Engineer: Which surface of the target, a Pseudomonas type III effector, does this nanobody cover?

Target sequence: MIGIPPHSPLNNPLNAAPPEELRQRPEAGVPDRESIRMGVREEDAYRTLDVFFDVAEANGIKDLNPSHGKPYLDNNLNPPGNVVPLSVHFRPDRPDDTYSPGHLKAVNNFGTQLDARLKQLNIRNVGPEE

Starting nanobody: ELQLVESGGGLVQAGGSLTVSCAASGFTVSSYAMGWSRQAPGKERELVAAIFKKGHTFYADTVKGRFTISRDNAKNTLYLQMNSLKPEDTAMYYCAKENDSGGAYGIYWGQGTQVTVSG

Modelled complex:
Amino acid sequence: MIGIPPHSPLNNPLNAAPPEELRQRPEAGVPDRESIRMGVREEDAYRTLDVFFDVAEANGIKDLNPSHGKPYLDNNLNPPGNVVPLSVHFRPDRPDDTYSPGHLKAVNNFGTQLDARLKQLNIRNVGPEE
Amino acid sequence: ELQLVESGGGLVQAGGSLTVSCAASGFTVSSYAMGWSRQAPGKERELVAAIFKKGHTFYADTVKGRFTISRDNAKNTLYLQMNSLKPEDTAMYYCAKENDSGGAYGIYWGQGTQVTVSG
């Protein structure tokens, strides 16, 4: 979205820009989600990362560098289990810190295609807190 | 039939290097995502490194630049080269293979090999 919101909760994909505001935001040349953060069950971590790389390749995104936070046990899941936090962050590709139109499109496609692929595989974002 | 057998763990001084190995049988290592996870006493198991079918690799931030995952298809073996070891790397290291056959998902785990970093 426009700029870096001071207090945006960017660590949960469910907090990505709500659909109703997509029509009202100014065109700012930034992706819908510069950062994607999620928690997956440990048993889904390998497949989730494989999806990250597959979707990046499909959109010509090179050098994807996913990261993760500390794994934790979530006793509120059914069944309880370990959660692996995963994230990926995108940066502008131009020297003036703006996104080229091609890169902007690729990053937006990444987010949309990632969401669709994870839904097909029934891989849910189970973190944090919820 | 399917087996993951880790070896190469041991005691090593801080700043040293160690390679752990995972000999696989019952499947071809290049046909599946594989990785290394570790668990220290009192902590949850964490993914350390993985290598995917097309050769992409993943590393935890705490080991990037120090650890290298690789596989040798001729020996059907997965490796983790660990350099610049720290006491915080002390853990049981588990080889892991994704399980996506027969509509079941999950991870097959080995029995682990202990790495202890002293100093």

Analyst: It covers an acidic helical stretch from target Glu42 to Glu57, which also presents Tyr46, Leu49 and Phe53, along with a loop around His68 and the strand after it. Numbering is sequential along each chain, not an antibody scheme. All structures and binding changes here are computed predictions rather than observations.

Engineer: The starting design is the current lead. Binder Ile107, in CDR3, rests against target Glu42 and Glu43. What does I107P do?

Analyst: Predicted binding is reduced. Proline keeps no steady contact, and the pose shifts. Binder Gly35 loses its backbone hydrogen bond to target Tyr46, and binder Glu44 leaves target Tyr72 and Leu73. Proline's constrained backbone may disturb how the whole nanobody sits.

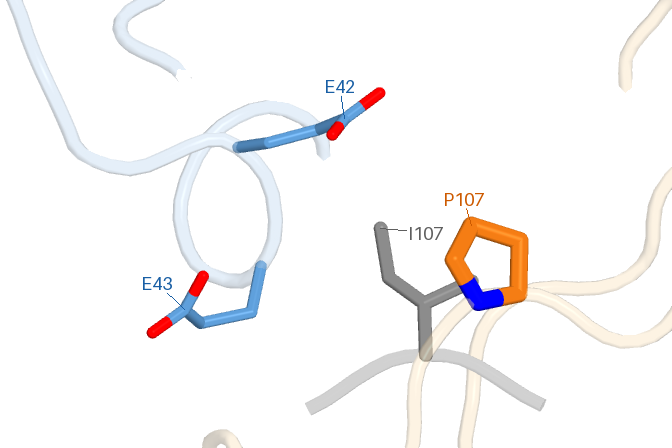
Binder edit I107P beside target Glu42 and Glu43, with the old side chain gray, the new one orange and target residues blue. Throughout, dashed lines are the polar contacts of just the one model drawn; the text follows the consensus of the predictions, so the two can differ.

Engineer: Binder Ala96, at the base of CDR3, touches target Tyr46. How about A96M?

Analyst: It reduces predicted binding. The candidate cannot be placed reliably on the target, so its contacts are unknown. Methionine is probably too long for the space beside that ring.

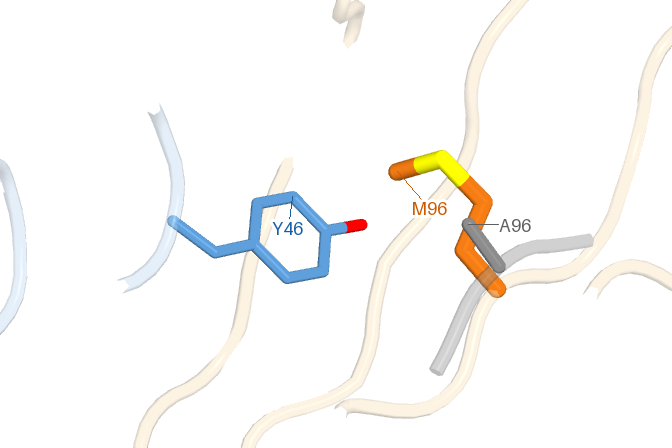
Binder edit A96M next to target Tyr46.

Engineer: Take A33L with I107R. Binder Ala33, in CDR1, also touches target Tyr46, while Ile107 meets the target's two glutamates.

Analyst: Predicted binding is greatly reduced, and no dependable pose emerges. Leucine may crowd the tyrosine, or arginine may fit poorly despite the acidic neighbours. The pair doesn't separate those possibilities.

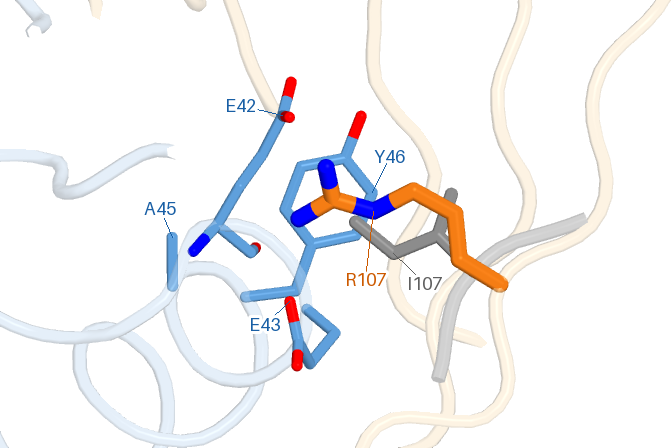
Binder edit I107R, laid onto the earlier design's pose, with target Glu42, Glu43, Ala45 and Tyr46.

Engineer: In CDR2, binder Phe52 lies across target Tyr46, Leu49, Asp50 and Phe53, and binder His56 meets that same Phe53. What about F52I with H56F?

Analyst: That candidate has greatly reduced predicted binding, with an uncertain placement. Both new residues are hydrophobic, but isoleucine branches close to the backbone and phenylalanine lacks histidine's polar nitrogens. Either difference could matter.

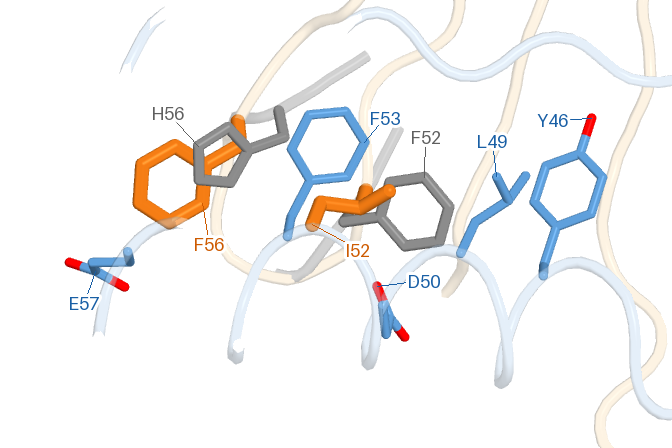
Binder edits F52I and H56F with target Tyr46, Leu49, Asp50, Phe53 and Glu57.

Engineer: And F52E alone, replacing the ring on that same patch?

Analyst: Predicted binding is again greatly reduced, without a trustworthy pose. A plausible cause is putting a negative charge against hydrophobic side chains and beside target Asp50.

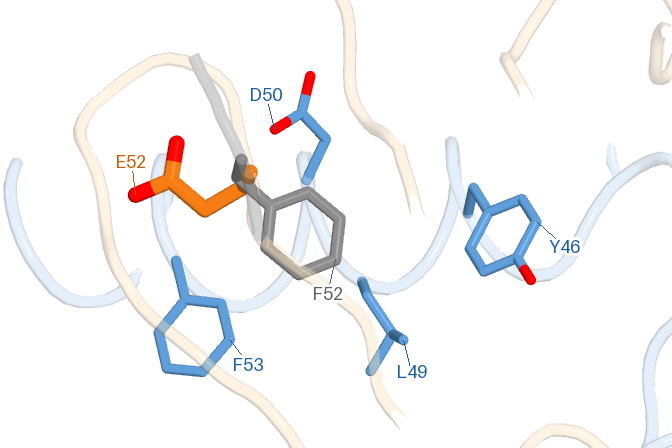
Binder edit F52E facing target Tyr46, Leu49, Asp50 and Phe53.

Engineer: Binder Lys54, in CDR2, forms a salt bridge with target Glu57. Suppose K54R comes with I107R, at the position touching target Glu42 and Glu43.

Analyst: Together they greatly reduce predicted binding, and the binding arrangement is unresolved. Both candidates containing I107R fare badly, which casts suspicion on it, but neither isolates it.

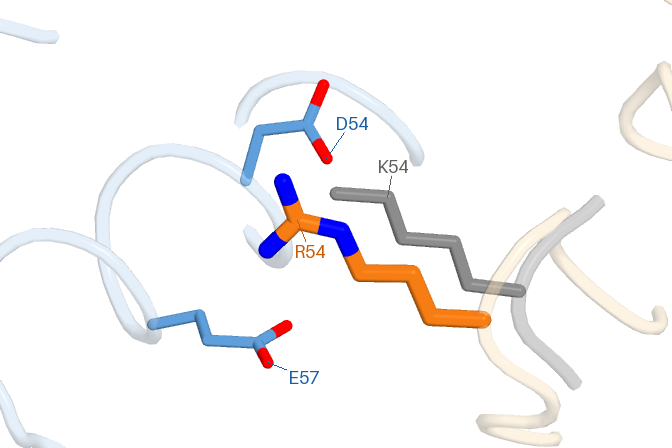
Binder edit K54R near target Asp54 and Glu57.

Engineer: What of F52L with A104K? Binder Phe52 covers the patch around target Leu49, while binder Ala104, in CDR3, has no lasting target contact.

Analyst: Predicted binding is improved, and both edits enter the current lead. Leu52 keeps target Leu49, Asp50 and Phe53 but gives up Tyr46. Lys104 has no steady partner. Binder Glu44 also loses target Leu73, and binder Glu98 comes near the like-charged target Asp50. These contacts don't explain the gain, though lysine might attract the acidic surface from a distance.

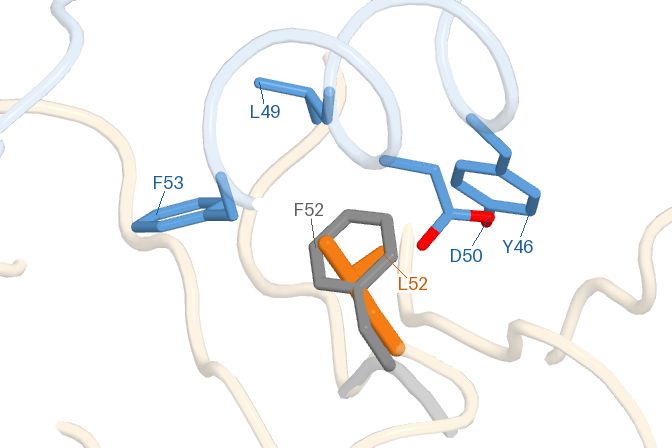
Binder edit F52L with target Tyr46, Leu49, Asp50 and Phe53.

Engineer: With binder Leu52 now on target Leu49, Asp50 and Phe53, what does the reversal L52F do?

Analyst: It leaves predicted binding essentially unchanged, so the current lead keeps leucine. Phenylalanine regains target Tyr46 while binder Ala50 loses it, and binder Glu98 forms a salt bridge with target Arg47. Since either residue serves at 52, A104K is the likelier source of the preceding gain.

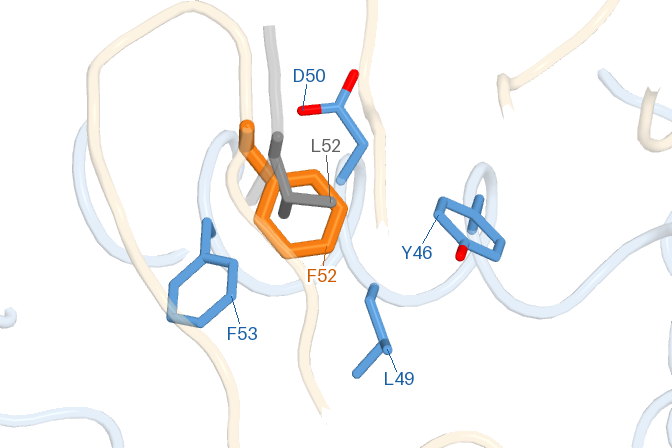
Binder edit L52F against target Tyr46, Leu49, Asp50 and Phe53.

Engineer: Consider H56Y with Y105Q. Binder His56 touches target Phe53, and binder Tyr105, in CDR3, lies against target Glu43, Asp44 and Arg47.

Analyst: Predicted binding is reduced. Tyr56 still meets Phe53, but Gln105 only grazes Glu43. The hydrogen bond from binder Gly35 to target Tyr46 goes, as does binder Glu44's contact with target Tyr72. Losing the broad ring at 105 is a reasonable explanation, although H56Y may contribute.

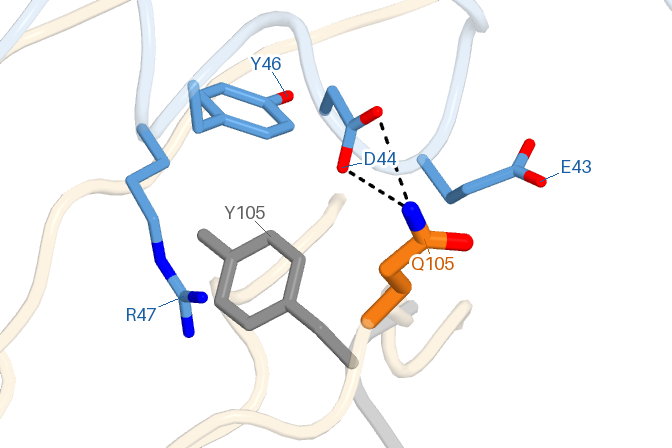
Binder edit Y105Q with target Glu43, Asp44, Tyr46 and Arg47.

Engineer: How does L52F with Y105N fare? The old leucine sits on the target's Leu49 patch, and the old tyrosine spans its Glu43, Asp44 and Arg47.

Analyst: This pair also reduces predicted binding. Phe52 reaches target Tyr46 again, while Asn105 scarcely reaches Glu43. Binder Glu98 gains a salt bridge to target Arg47, and binder Lys54 loses one to target Asp54. Because L52F alone is neutral, the loss points to Y105N, probably because a small amide cannot cover what the ring does.

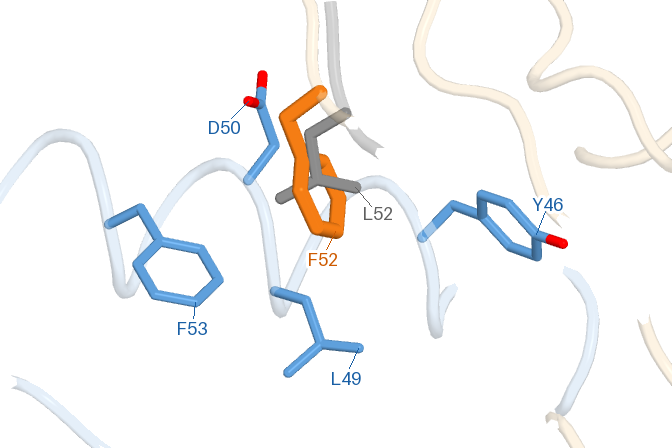
Binder edit L52F amid target Tyr46, Leu49, Asp50 and Phe53.

Engineer: Back at binder Ala96, against target Tyr46, what about A96L?

Analyst: Predicted binding is greatly reduced, and no reliable complex is modelled. Methionine and leucine both do worse than alanine, suggesting there is room only for a small side chain.

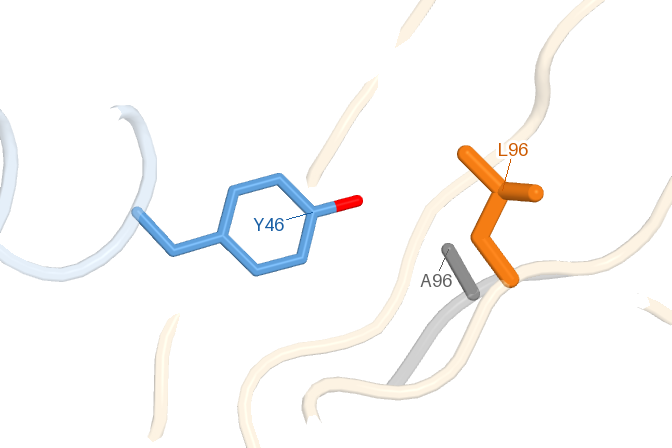
Binder edit A96L next to target Tyr46.

Engineer: Binder Ala50, in CDR2, touches target Tyr46 as well. What happens with A50Y?

Analyst: The result is greatly reduced predicted binding. Tyr50 contacts target Tyr46 and Leu49 and hydrogen-bonds to the Tyr46 backbone. However, binder Gly35 loses its bond to Tyr46, binder Leu52 loses Leu49, and binder Glu44 loses target Tyr72. The large ring seems to make its own contacts by displacing others.

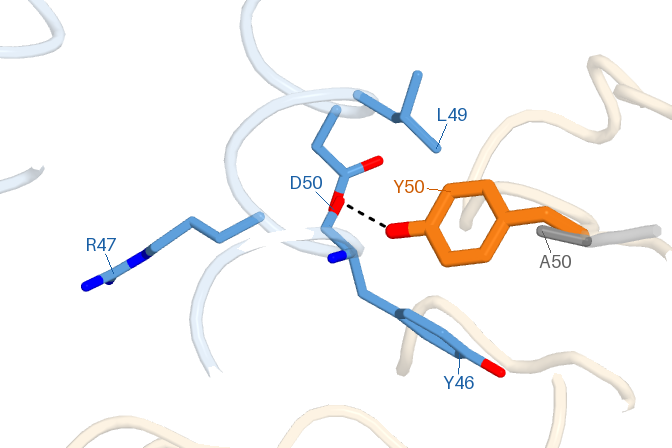
Binder edit A50Y with target Tyr46, Arg47, Leu49 and Asp50.

Engineer: Binder Phe58, in CDR2, sits against target Leu49, Pro66, Ser67 and His68. And F58Y?

Analyst: Predicted binding is greatly improved, making this candidate the current lead. Tyrosine retains those contacts and adds hydrogen bonding to target His68, including its backbone. The added hydroxyl likely satisfies polar groups on the loop without sacrificing the ring's fit.

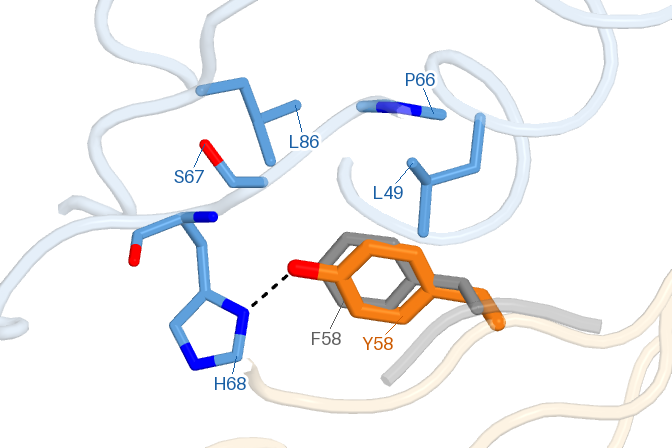
Binder edit F58Y with target Leu49, Pro66, Ser67, His68 and Leu86.

Engineer: Binder Gly106, in CDR3, just brushes target Glu43. What does G106N change?

Analyst: Predicted binding is about unchanged, and the edit is not kept. Asparagine likewise only skims Glu43. Binder Glu98 gains contact and a hydrogen bond with target Arg47, and binder Ile107 reaches target Tyr46, but these additions bring no clear benefit.

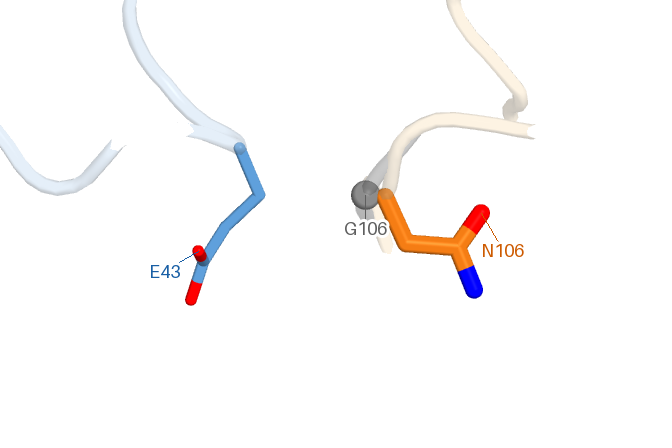
Binder edit G106N near target Glu43.

Engineer: What about Y58S with G106S? Binder Tyr58 touches target Leu49 and the loop, hydrogen-bonding to His68, while Gly106 remains at the edge of target Glu43.

Analyst: The pair improves predicted binding and is carried into the current lead. Ser58 loses target Leu49 and Ser67 but still touches Pro66 and His68, with a hydrogen bond to the latter. Ser106 hardly meets Glu43. Binder Tyr59 and Asp61 gain backbone-to-backbone hydrogen bonds with target His68, Asp61 also bonds to target Ser67, and binder Glu98 is no longer close to target Asp50. A smaller residue at 58 may let the backbones approach while still supplying a hydroxyl, though neither edit can be credited alone.

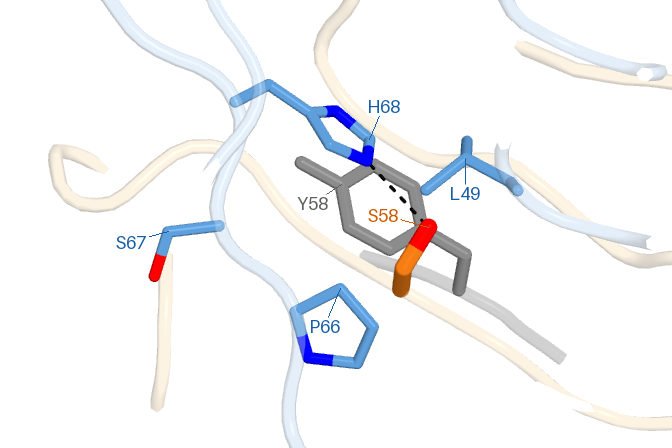
Binder edit Y58S with target Leu49, Pro66, Ser67 and His68.

Engineer: Binder Ala33 still rests on target Tyr46. How does A33G compare?

Analyst: With predicted binding roughly unchanged, alanine stays. Glycine makes only faint contact with Tyr46, which binder Leu52 gains and binder Leu47 loses. Binder Glu98 again nears target Asp50. Repacking around the tyrosine may offset the missing methyl group.

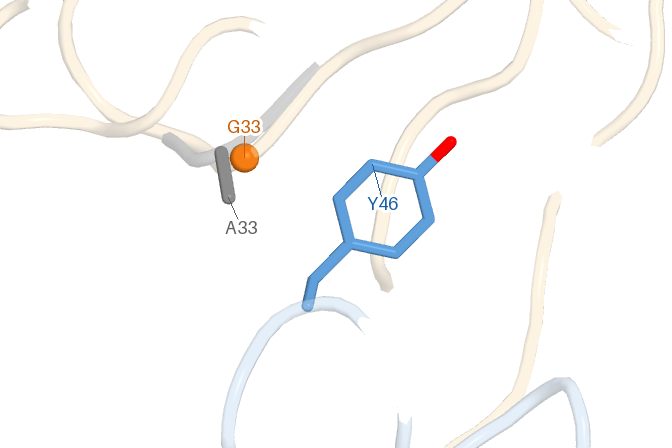
Binder edit A33G next to target Tyr46.

Engineer: Which candidate ranks highest overall?

Analyst: The one carrying F52L, F58S, A104K and G106S relative to the start. Its predicted binding is greatly improved over the starting design, and its interface is modelled with confidence.

Final sequence: ELQLVESGGGLVQAGGSLTVSCAASGFTVSSYAMGWSRQAPGKERELVAAILKKGHTSYADTVKGRFTISRDNAKNTLYLQMNSLKPEDTAMYYCAKENDSGGKYSIYWGQGTQVTVSG

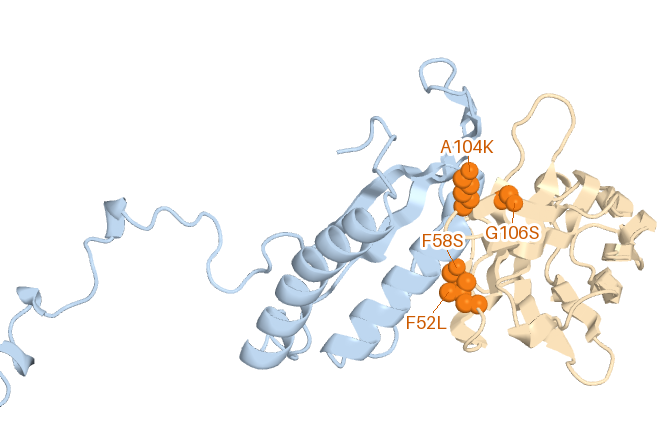
The whole final complex, with the target pale blue, the binder pale orange and side chains that differ from the start as orange spheres.

Engineer: So what does this target want from a binder?

Analyst: The predictions favor small binder residues around target Tyr46: alanine at 50 and 96, and alanine or glycine at 33. Along the same helix, they favor binder leucine or phenylalanine at 52, Tyr105 against target Arg47, and Ile107 against target Glu42 and Glu43. Binder Lys54 pairs with target Asp54 and Glu57, and lysine at binder 104 appears helpful without a steady contact.

At the target's His68 loop, they favor a hydroxyl at binder 58, either tyrosine or, alongside Ser106, serine, with backbone hydrogen bonds from binder Leu47 and, in the best candidate, Tyr59 and Asp61. They disfavor bulk at binder 50 or 96, negative charge at 52, small amides in place of Tyr105, and proline, or probably arginine, at 107.